Reading the interface between an antibody and a UPF0102 protein

The target is UPF0102 protein SAMN05428964_102431 from Thalassospira: MKSGRTARNAGIYERRKAERTGRRAEWVCTLWLRLCGYRILATRFRCPVGEIDIIAQKGNLIAAVEVKNRRNIYDALNALRPKQQQRIARALSTFATRIGHHGDLRFDIIAISNGWRLKHLKNAWML

The starting binder is an antibody Fv: VH: QVQLVQSGAEVKKPGASVKVSCKASGYTFTDHDMHWVRQAPGQGLEWMGYIDPKNGKAKYNEKFKGKATMTSDTSASTAYMELSSLRSDDTAVYYCARDKGLGRGFDYWGQGTTVTVSS VL: DIVMTQSPSTLSASVGDRVTITCKASQSVYGGLAWYQQKPGKAPKLLISDASTLQSGVPSRFSGSGSGTEFTLTISSLQPDDFATYFCQQLFLVPLTFGQGTKLEIK

Predicted complex (target, then binder):
Amino acid sequence: MKSGRTARNAGIYERRKAERTGRRAEWVCTLWLRLCGYRILATRFRCPVGEIDIIAQKGNLIAAVEVKNRRNIYDALNALRPKQQQRIARALSTFATRIGHHGDLRFDIIAISNGWRLKHLKNAWML
Amino acid sequence: QVQLVQSGAEVKKPGASVKVSCKASGYTFTDHDMHWVRQAPGQGLEWMGYIDPKNGKAKYNEKFKGKATMTSDTSASTAYMELSSLRSDDTAVYYCARDKGLGRGFDYWGQGTTVTVSS
Amino acid sequence: DIVMTQSPSTLSASVGDRVTITCKASQSVYGGLAWYQQKPGKAPKLLISDASTLQSGVPSRFSGSGSGTEFTLTISSLQPDDFATYFCQQLFLVPLTFGQGTKLEIK
């Protein structure tokens, strides 16, 4: 049965499709990070002060990684607002305290497109 | 093979408009942003803006807002740039260039379209 | 806008010389930098992406280095085909600005 979907039904479908695409993009990014020698400590970490897409560790470094489904870095940077940068920083500090981490912290962006093409921008911003 | 073929040279009088085309082949047109770059005679390269052919949205260098209009036709795999209210200082070679993606530069360029504006 | 300043503006060199062209950004562009070669009457050709990654088909005598605000393009042993104008471009933030160019001439 083919439905002549209302505007509400079309909106629900597009939102669910966007969520699936975001989860696949994050999963691909975790695979990439593991291949680069990172251990994934958390995905979709949330706390009262903020949230982080991926938390990854390599040696004494813990990185907060923001995943942006954009084909270009300059679009990914425009999508990351200063308030979001602050929220990510607060969340990473909370996480680091929780696990007793006293080493380096870093904030990264991964831009990913076509489900698999990616660029990892390390140190995308500072506190 | 990726190829960008631009429309031919144009000679225009001040106040006229010109529309430059850039036909893409050898790749999926909607997978890459298309940029426009100008080069005045004896001068360097100047970034004008780009269009995302997947959604038809363009982003412009502020310098060219109101001067340039970037569009695309996905069924023809063709990008367009229209320049309005031409002045003599719009005389330049105009290039289309494919974005490699992920901030990795422009890997394929059209041959360039010379636009000459003279009275 | 991020200003990209190349030096020198003109460089005279002989075949076999090692040449270095510098590109300085007015703020950090991290590794978001490309290098292009342009010959008279021709479109630019991408040489290097991500500051140091050689584009396929570009001779290995070309190399790029740097990050942040300072970048270099090096030609280890200049060939006759290398006399051209070279441009850097930042691809970190719009507008995606180019350097003013460096003309490499035969001495």
């Amino acid at each position: 049965m083919k439905s002549g979907r209302t505007a509400r039904n079309a909106g629900i479908y597009e939102r669910r499709k966007a969520e699936r695409t975001g989860r696949r993009a994050e999963w691909v990014c975790t695979l990439w990070l593991r291949l680069c020698g990172y251990r994934i400590l958390a995905t979709r970490f949330r706390c009262p002060v903020g949230e982080i897409d991926i938390i990854a560790q390599k040696g004494n470094l813990i990185a907060a990684v923001e995943v942006k489904n954009r084909r270009n870095i300059y679009d990914a940077l425009n999508a990351l607002r200063p308030k979001q940068q602050q929220r990510i920083a607060r969340a990473l500090s909370t996480f680091a305290t929780r696990i007793g981490h006293h080493g380096d912290l870093r904030f990264d962006i991964i831009a990913i497109s076509n489900g698999w093409r990616l660029k990892h921008l390390k140190n995308a911003w500072m506190l | 093979q990726v190829q960008l073929v631009q429309s031919g040279a144009e000679v225009k009088k001040p106040g006229a408009s010109v529309k430059v085309s850039c036909k893409a082949s050898g790749y999926t047109f909607t997978d890459h942003d298309m940029h426009w770059v100008r080069q005045a005679p004896g001068q360097g390269l100047e970034w004008m803006g780009y269009i995302d052919p997947k959604n038809g949205k363009a982003k412009y260098n502020e310098k060219f807002k109101g001067k340039a209009t970037m569009t695309s036709d996905t069924s023809a795999s063709t990008a367009y740039m229209e320049l309005s209210s031409l002045r003599s200082d719009d005389t330049a070679v105009y290039y289309c260039a494919r974005d490699k993606g992920l901030g990795r530069g422009f890997d394929y360029w059209g041959q360039g379209t010379t636009v000459t504006v003279s009275s | 806008d991020i200003v990209m300043t190349q030096s020198p503006s003109t460089l005279s060199a002989s075949v076999g010389d090692r040449v270095t062209i510098t590109c300085k950004a007015s703020q950090s562009v991290y590794g978001g930098l490309a290098w292009y070669q342009q010959k008279p009457g021709k479109a630019p050709k991408l040489l290097i992406s991500d500051a140091s990654t050689l584009q396929s088909g570009v001779p290995s005598r070309f190399s790029g280095s740097g990050s942040g605000t300072e970048f270099t393009l090096t030609i280890s042993s200049l060939q006759p085909d290398d006399f051209a104008t070279y441009f850097c471009q930042q691809l970190f933030l719009v507008p995606l600005t180019f350097g003013q160019g460096t003309k490499l001439e035969i001495k």

The site includes the target's loop residues Arg71 and Asn72, helical Ile73, Tyr74, Asp75 and Leu77, and a strand and loop running from Arg117 to Ala124. Numbering is sequential along each chain, and antibody residues are marked heavy-chain or light-chain. All structures and effects on binding are a prediction model's plausible guesses, not measurements. Each mutant is compared with the baseline, the best design so far.

What happens with heavy-chain D33E and L102K? The aspartate forms a salt bridge with target Arg71 and a hydrogen bond to Asn72, while the leucine nestles against target Arg71, Ala111, Arg117, Leu118 and Lys119.

Prediction: The pair is predicted to destabilize the complex greatly and is dropped. Neither new side chain can be placed reliably, but a lysine may be unwelcome among so many positive charges.

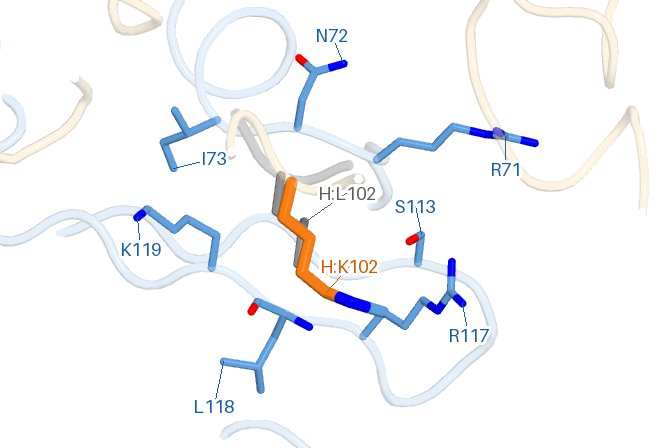
Heavy-chain L102K, old side chain gray and new orange, with target Arg71, Arg117, Leu118 and Lys119 in blue. In every panel, a dashed line is a polar contact in that particular model; some don't hold up in repeat predictions, and the text doesn't count them.

How do heavy-chain T30D and light-chain F92Y fare? The threonine's backbone hydrogen-bonds to target Arg71, and the phenylalanine rests on target Leu77.

Prediction: Predicted affinity is about the same, and the baseline stays. The backbone bond survives, as it needs no particular side chain. The tyrosine adds contact with target Leu121 and a hydrogen bond to the Ala124 backbone, without evident benefit.

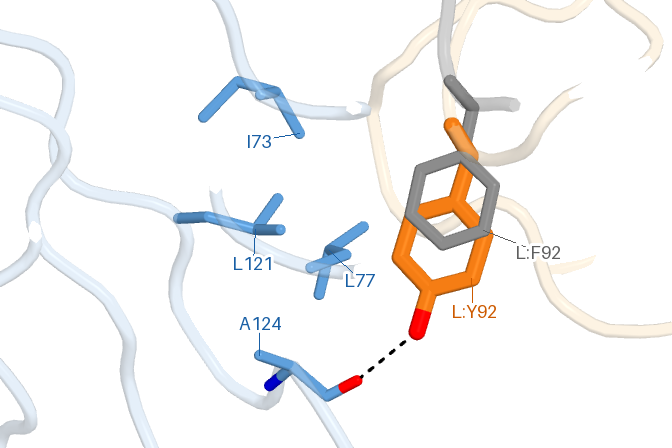
Light-chain F92Y with target Ile73, Leu77, Leu121 and Ala124.

What about heavy-chain Y50V with light-chain L96W? Both original residues lie against target Tyr74, and the antibody's tyrosine also hydrogen-bonds to target Asp75.

Prediction: This mutant is predicted to bind worse and is set aside. Its pose is uncertain, though shrinking one neighbor of target Tyr74 while enlarging another may spoil the fit around that ring.

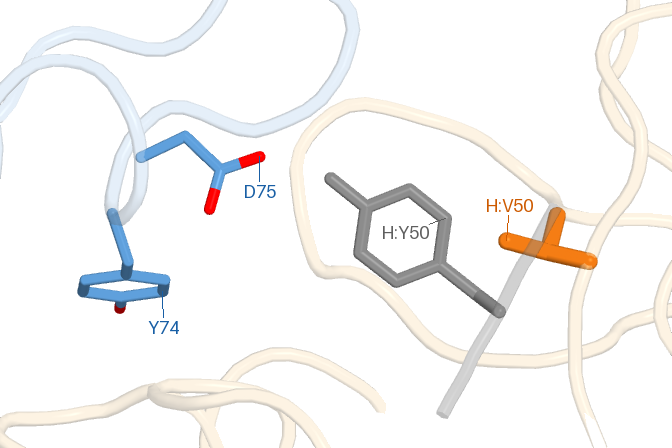
Heavy-chain Y50V with target Tyr74 and Asp75.

What follows from heavy-chain D33W and light-chain D50W? These aspartates form salt bridges with target Arg71 and Lys119, respectively.

Prediction: Predicted affinity decreases sharply, so the baseline holds. No dependable pose emerges, but tryptophan is bulky and cannot replace either charge pair.

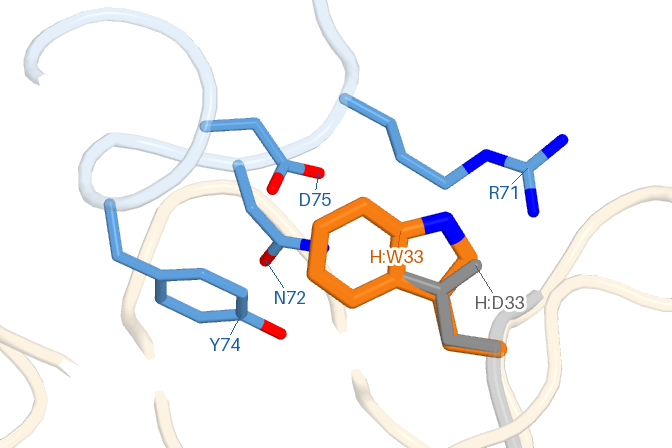
Heavy-chain D33W, laid onto the baseline's pose, with target Arg71, Asn72, Tyr74 and Asp75.

How does the complex respond to heavy-chain L102F and light-chain D50Q? The leucine lies between target Arg71 and the strand, and the aspartate pairs with target Lys119.

Prediction: The substitutions are expected to reduce affinity greatly, and neither is kept. The new contacts are unclear. A rigid ring may not fit the leucine's space, and neutral glutamine cannot make the salt bridge.

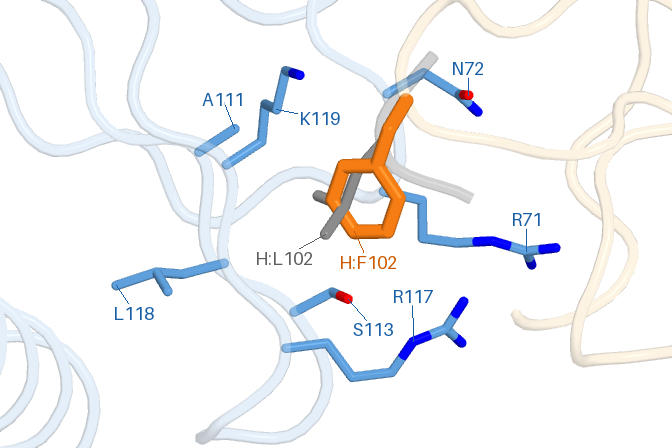
Heavy-chain L102F with target Arg71, Ala111, Arg117, Leu118 and Lys119.

What do light-chain Y30N and V94L do? The tyrosine lies along target Leu121, Asn123 and Ala124, hydrogen-bonding to the backbone of the latter two. The valine touches target Tyr74.

Prediction: This mutant is predicted to bind better and becomes the baseline. The asparagine touches target Leu121 and bonds to the Lys122 backbone, while the longer leucine may fit Tyr74 more snugly. Elsewhere, heavy-chain Lys59 gains a salt bridge with target Asp75 and light-chain Phe92 reaches target Ile73, perhaps outweighing a lost hydrogen bond between heavy-chain Leu102 and target Lys119.

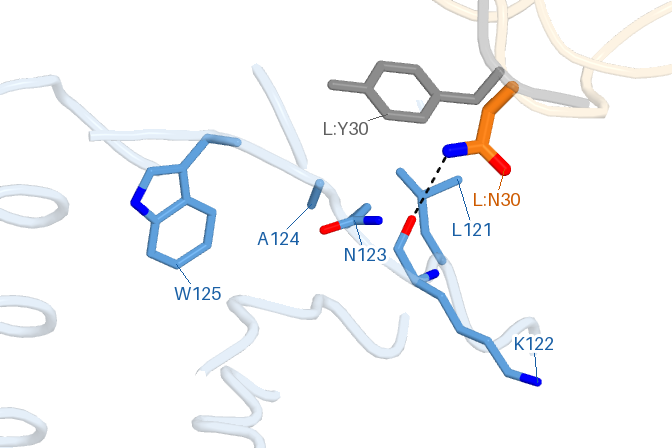
Light-chain Y30N with target Leu121, Lys122, Asn123 and Ala124.

What is the effect of light-chain N30W and G32Y? The asparagine contacts target Leu121 and Lys122, while the glycine has no steady partner.

Prediction: The mutant is far inferior by the score and is discarded. The tyrosine reaches target Ile73 and Lys119, but the tryptophan keeps only the Leu121 contact. Light-chain Phe92 and heavy-chain Leu102 both lose some packing, suggesting that the new rings crowd the interface.

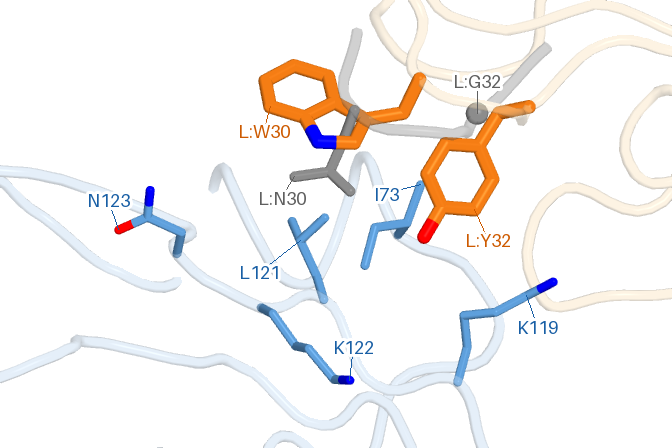
Light-chain N30W and G32Y with target Ile73, Lys119, Leu121 and Lys122.

Where do light-chain N30F and L94V lead? The asparagine bonds to the backbone of target Lys122, and the leucine leans on target Tyr74.

Prediction: Predicted affinity decreases, leaving the baseline in place. The phenylalanine touches target Leu121 and Asn123 without that hydrogen bond, and the valine still meets Tyr74. The recently gained contacts with target Asp75 and Ile73 vanish, which may explain part of the decline.

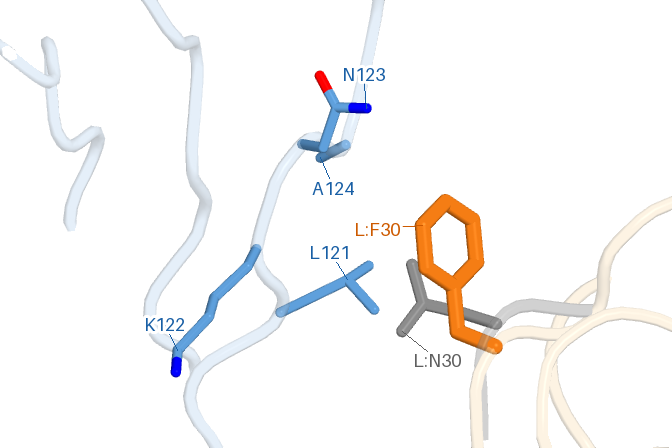
Light-chain N30F with target Leu121, Lys122, Asn123 and Ala124.

What comes of heavy-chain D52N and light-chain G32V? The aspartate forms a salt bridge with target Arg71, and the glycine makes no lasting contact.

Prediction: Together they are predicted to stabilize the complex, and both are carried forward. The asparagine hydrogen-bonds to target Arg71, as the backbone of heavy-chain Asp31 now does, so a charge here seems dispensable. Heavy-chain Leu102 loses its packing against target Lys119. The valine meets target Ile73, possibly filling a space too small for tyrosine.

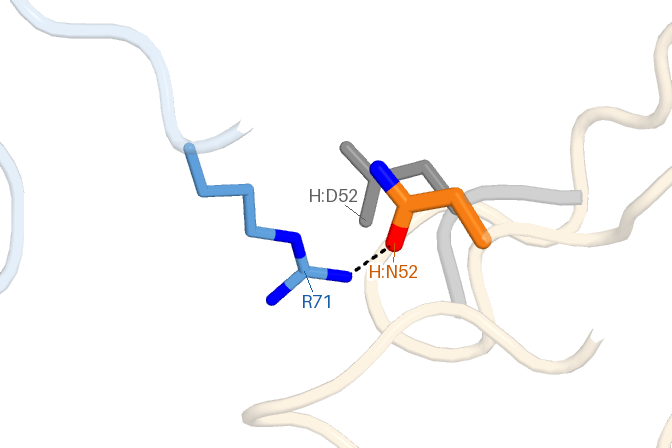
Heavy-chain D52N with target Arg71.

How about heavy-chain H32Y with light-chain L93N? The histidine only grazes target Arg71, and the leucine brushes target Tyr74 and Leu77.

Prediction: The mutant is predicted to bind far worse, and the baseline stands. Its pose is unresolved, and such light original contacts do not explain the loss.

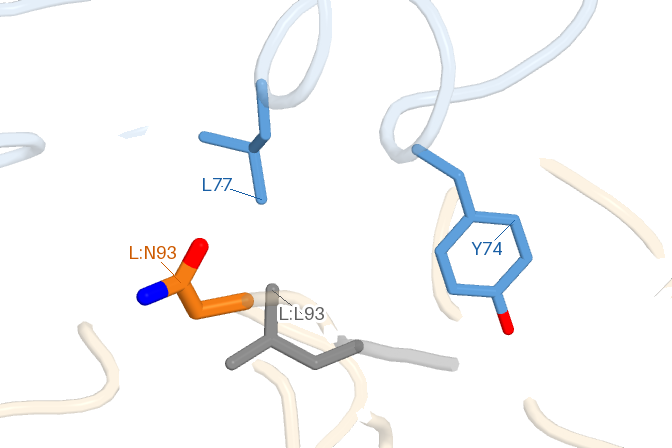
Light-chain L93N with target Tyr74 and Leu77.

What happens with heavy-chain T30Q and Y50E? The threonine's backbone bonds to target Arg71, and the tyrosine sits against target Tyr74.

Prediction: Predicted affinity increases, making this the baseline. The glutamine keeps the backbone bond, while the glutamate both lies against target Tyr74 and hydrogen-bonds to it. A carboxylate suits a tyrosine hydroxyl, although either substitution could contribute.

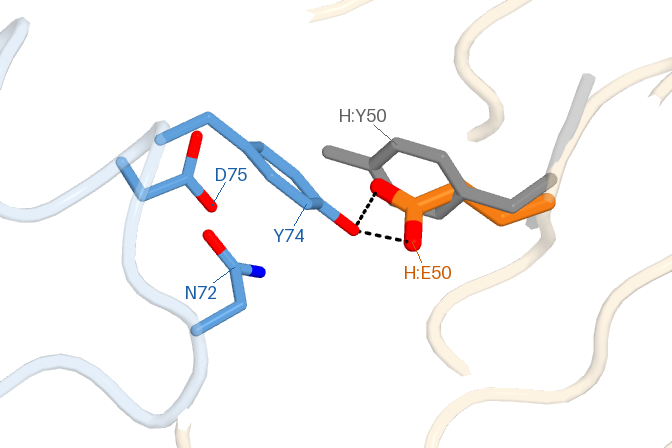
Heavy-chain Y50E with target Asn72, Tyr74 and Asp75.

How do heavy-chain P53W and light-chain N30E fare? The proline scarcely reaches target Arg71, and the asparagine bonds to the backbone of target Lys122.

Prediction: The pair is expected to reduce affinity steeply and is not kept. The tryptophan finds no steady partner, and the glutamate only skims target Leu121 through Ala124. Losing the asparagine's hydrogen bond or the proline's rigidity may be responsible.

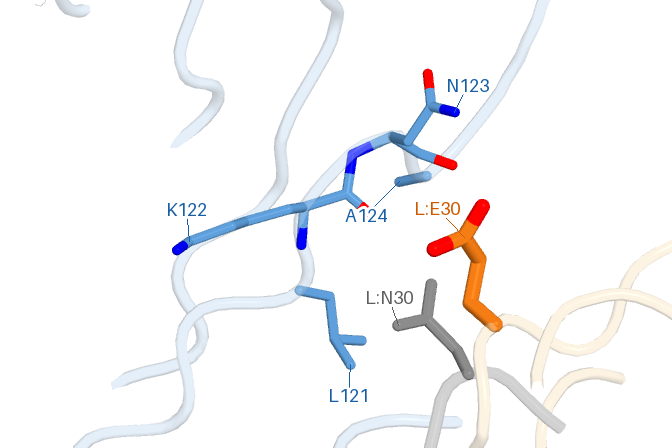
Light-chain N30E with target Leu121, Lys122, Asn123 and Ala124.

What do heavy-chain E50Y and light-chain F92Y do? The glutamate hydrogen-bonds to target Tyr74, and the phenylalanine covers target Ile73 and Leu77.

Prediction: This mutant is inferior by the score, so the baseline remains. Light-chain Tyr92 keeps the same partners. Heavy-chain Tyr50 touches target Tyr74 and bonds to Asp75, while heavy-chain His35 and Asp99 gain bonds to target Tyr74. The cost may come from heavy-chain Asp33 nearing the like charge of target Asp75, or heavy-chain Arg104 leaving target Lys119.

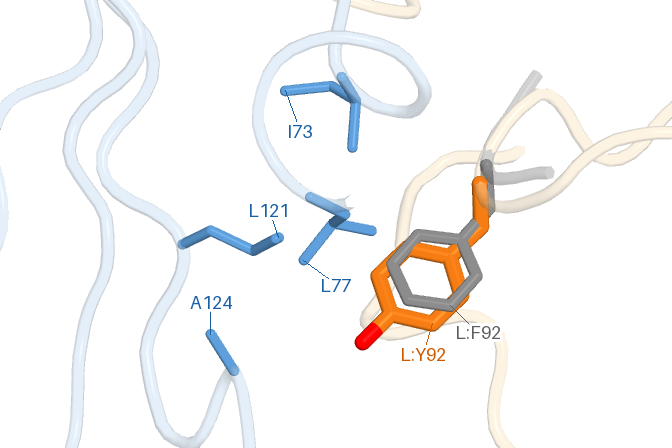
Light-chain F92Y with target Ile73, Leu77, Leu121 and Ala124.

What follows from heavy-chain D33N and E50Y? The aspartate forms a salt bridge with target Arg71, and the glutamate bonds to target Tyr74.

Prediction: The substitutions are predicted to destabilize the complex strongly and are dropped. The asparagine hydrogen-bonds to target Arg71 and Tyr74, and the tyrosine again contacts Tyr74 and Asp75. However, target Arg71 loses its salt bridge and other contacts, and heavy-chain Lys59 parts from target Asp75. The loss exceeds that of the other E50Y mutant, suggesting that the aspartate's charge matters.

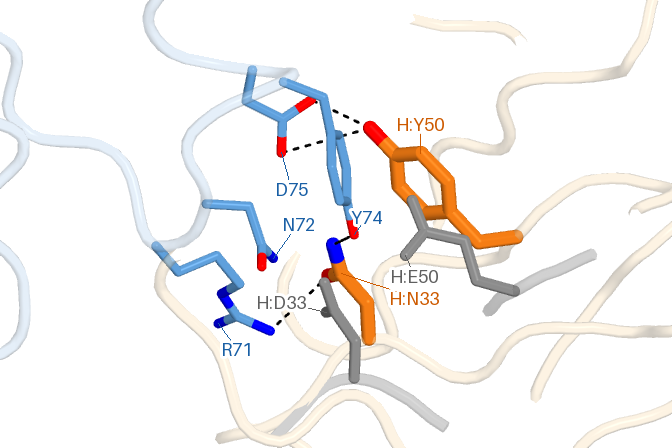
Heavy-chain D33N and E50Y with target Arg71, Asn72, Tyr74 and Asp75.

The best design combines heavy-chain T30Q, Y50E and D52N with light-chain Y30N, G32V and V94L. It is predicted to bind far better than the start, with a confidently modelled interface.

Its sequence is: VH: QVQLVQSGAEVKKPGASVKVSCKASGYTFQDHDMHWVRQAPGQGLEWMGEINPKNGKAKYNEKFKGKATMTSDTSASTAYMELSSLRSDDTAVYYCARDKGLGRGFDYWGQGTTVTVSS VL: DIVMTQSPSTLSASVGDRVTITCKASQSVNGVLAWYQQKPGKAPKLLISDASTLQSGVPSRFSGSGSGTEFTLTISSLQPDDFATYFCQQLFLLPLTFGQGTKLEIK

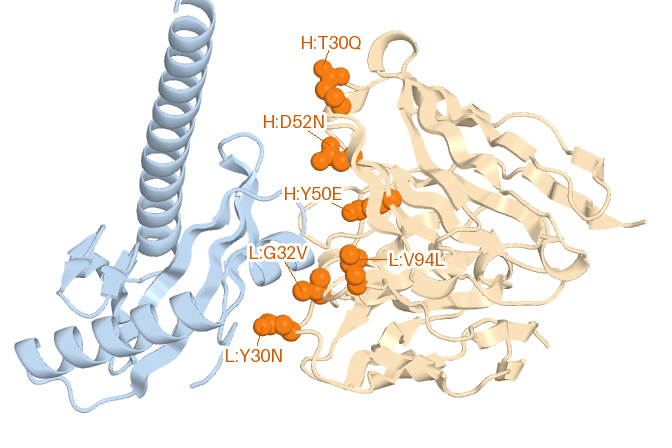
The final complex, target pale blue and binder pale orange, with side chains that differ from the start as orange spheres.

Because substitutions come in pairs, preferences at single positions are inferences. Around target Arg71, the predictions favor the charge of heavy-chain Asp33, supported by heavy-chain Asn52 and backbone hydrogen bonds. Along the strand, they favor aliphatic heavy-chain Leu102, with acidic light-chain Asp50 opposite target Lys119 and the small amide of light-chain Asn30 at the target Lys122 backbone.

On the helix, they favor heavy-chain Glu50 bonding to target Tyr74 and heavy-chain Lys59 pairing with target Asp75. Hydrophobic light-chain Val32, Phe92, Leu94 and Leu96 cover target Ile73, Tyr74 and Leu77.

The predictions disfavor mutants that replace heavy-chain Asp33, heavy-chain Leu102 or light-chain Asp50, put a ring or an acid at light-chain position 30, or put tyrosine at light-chain position 32. They also suggest caution at heavy-chain His32 and Pro53 and light-chain Leu93, however lightly these touch the target.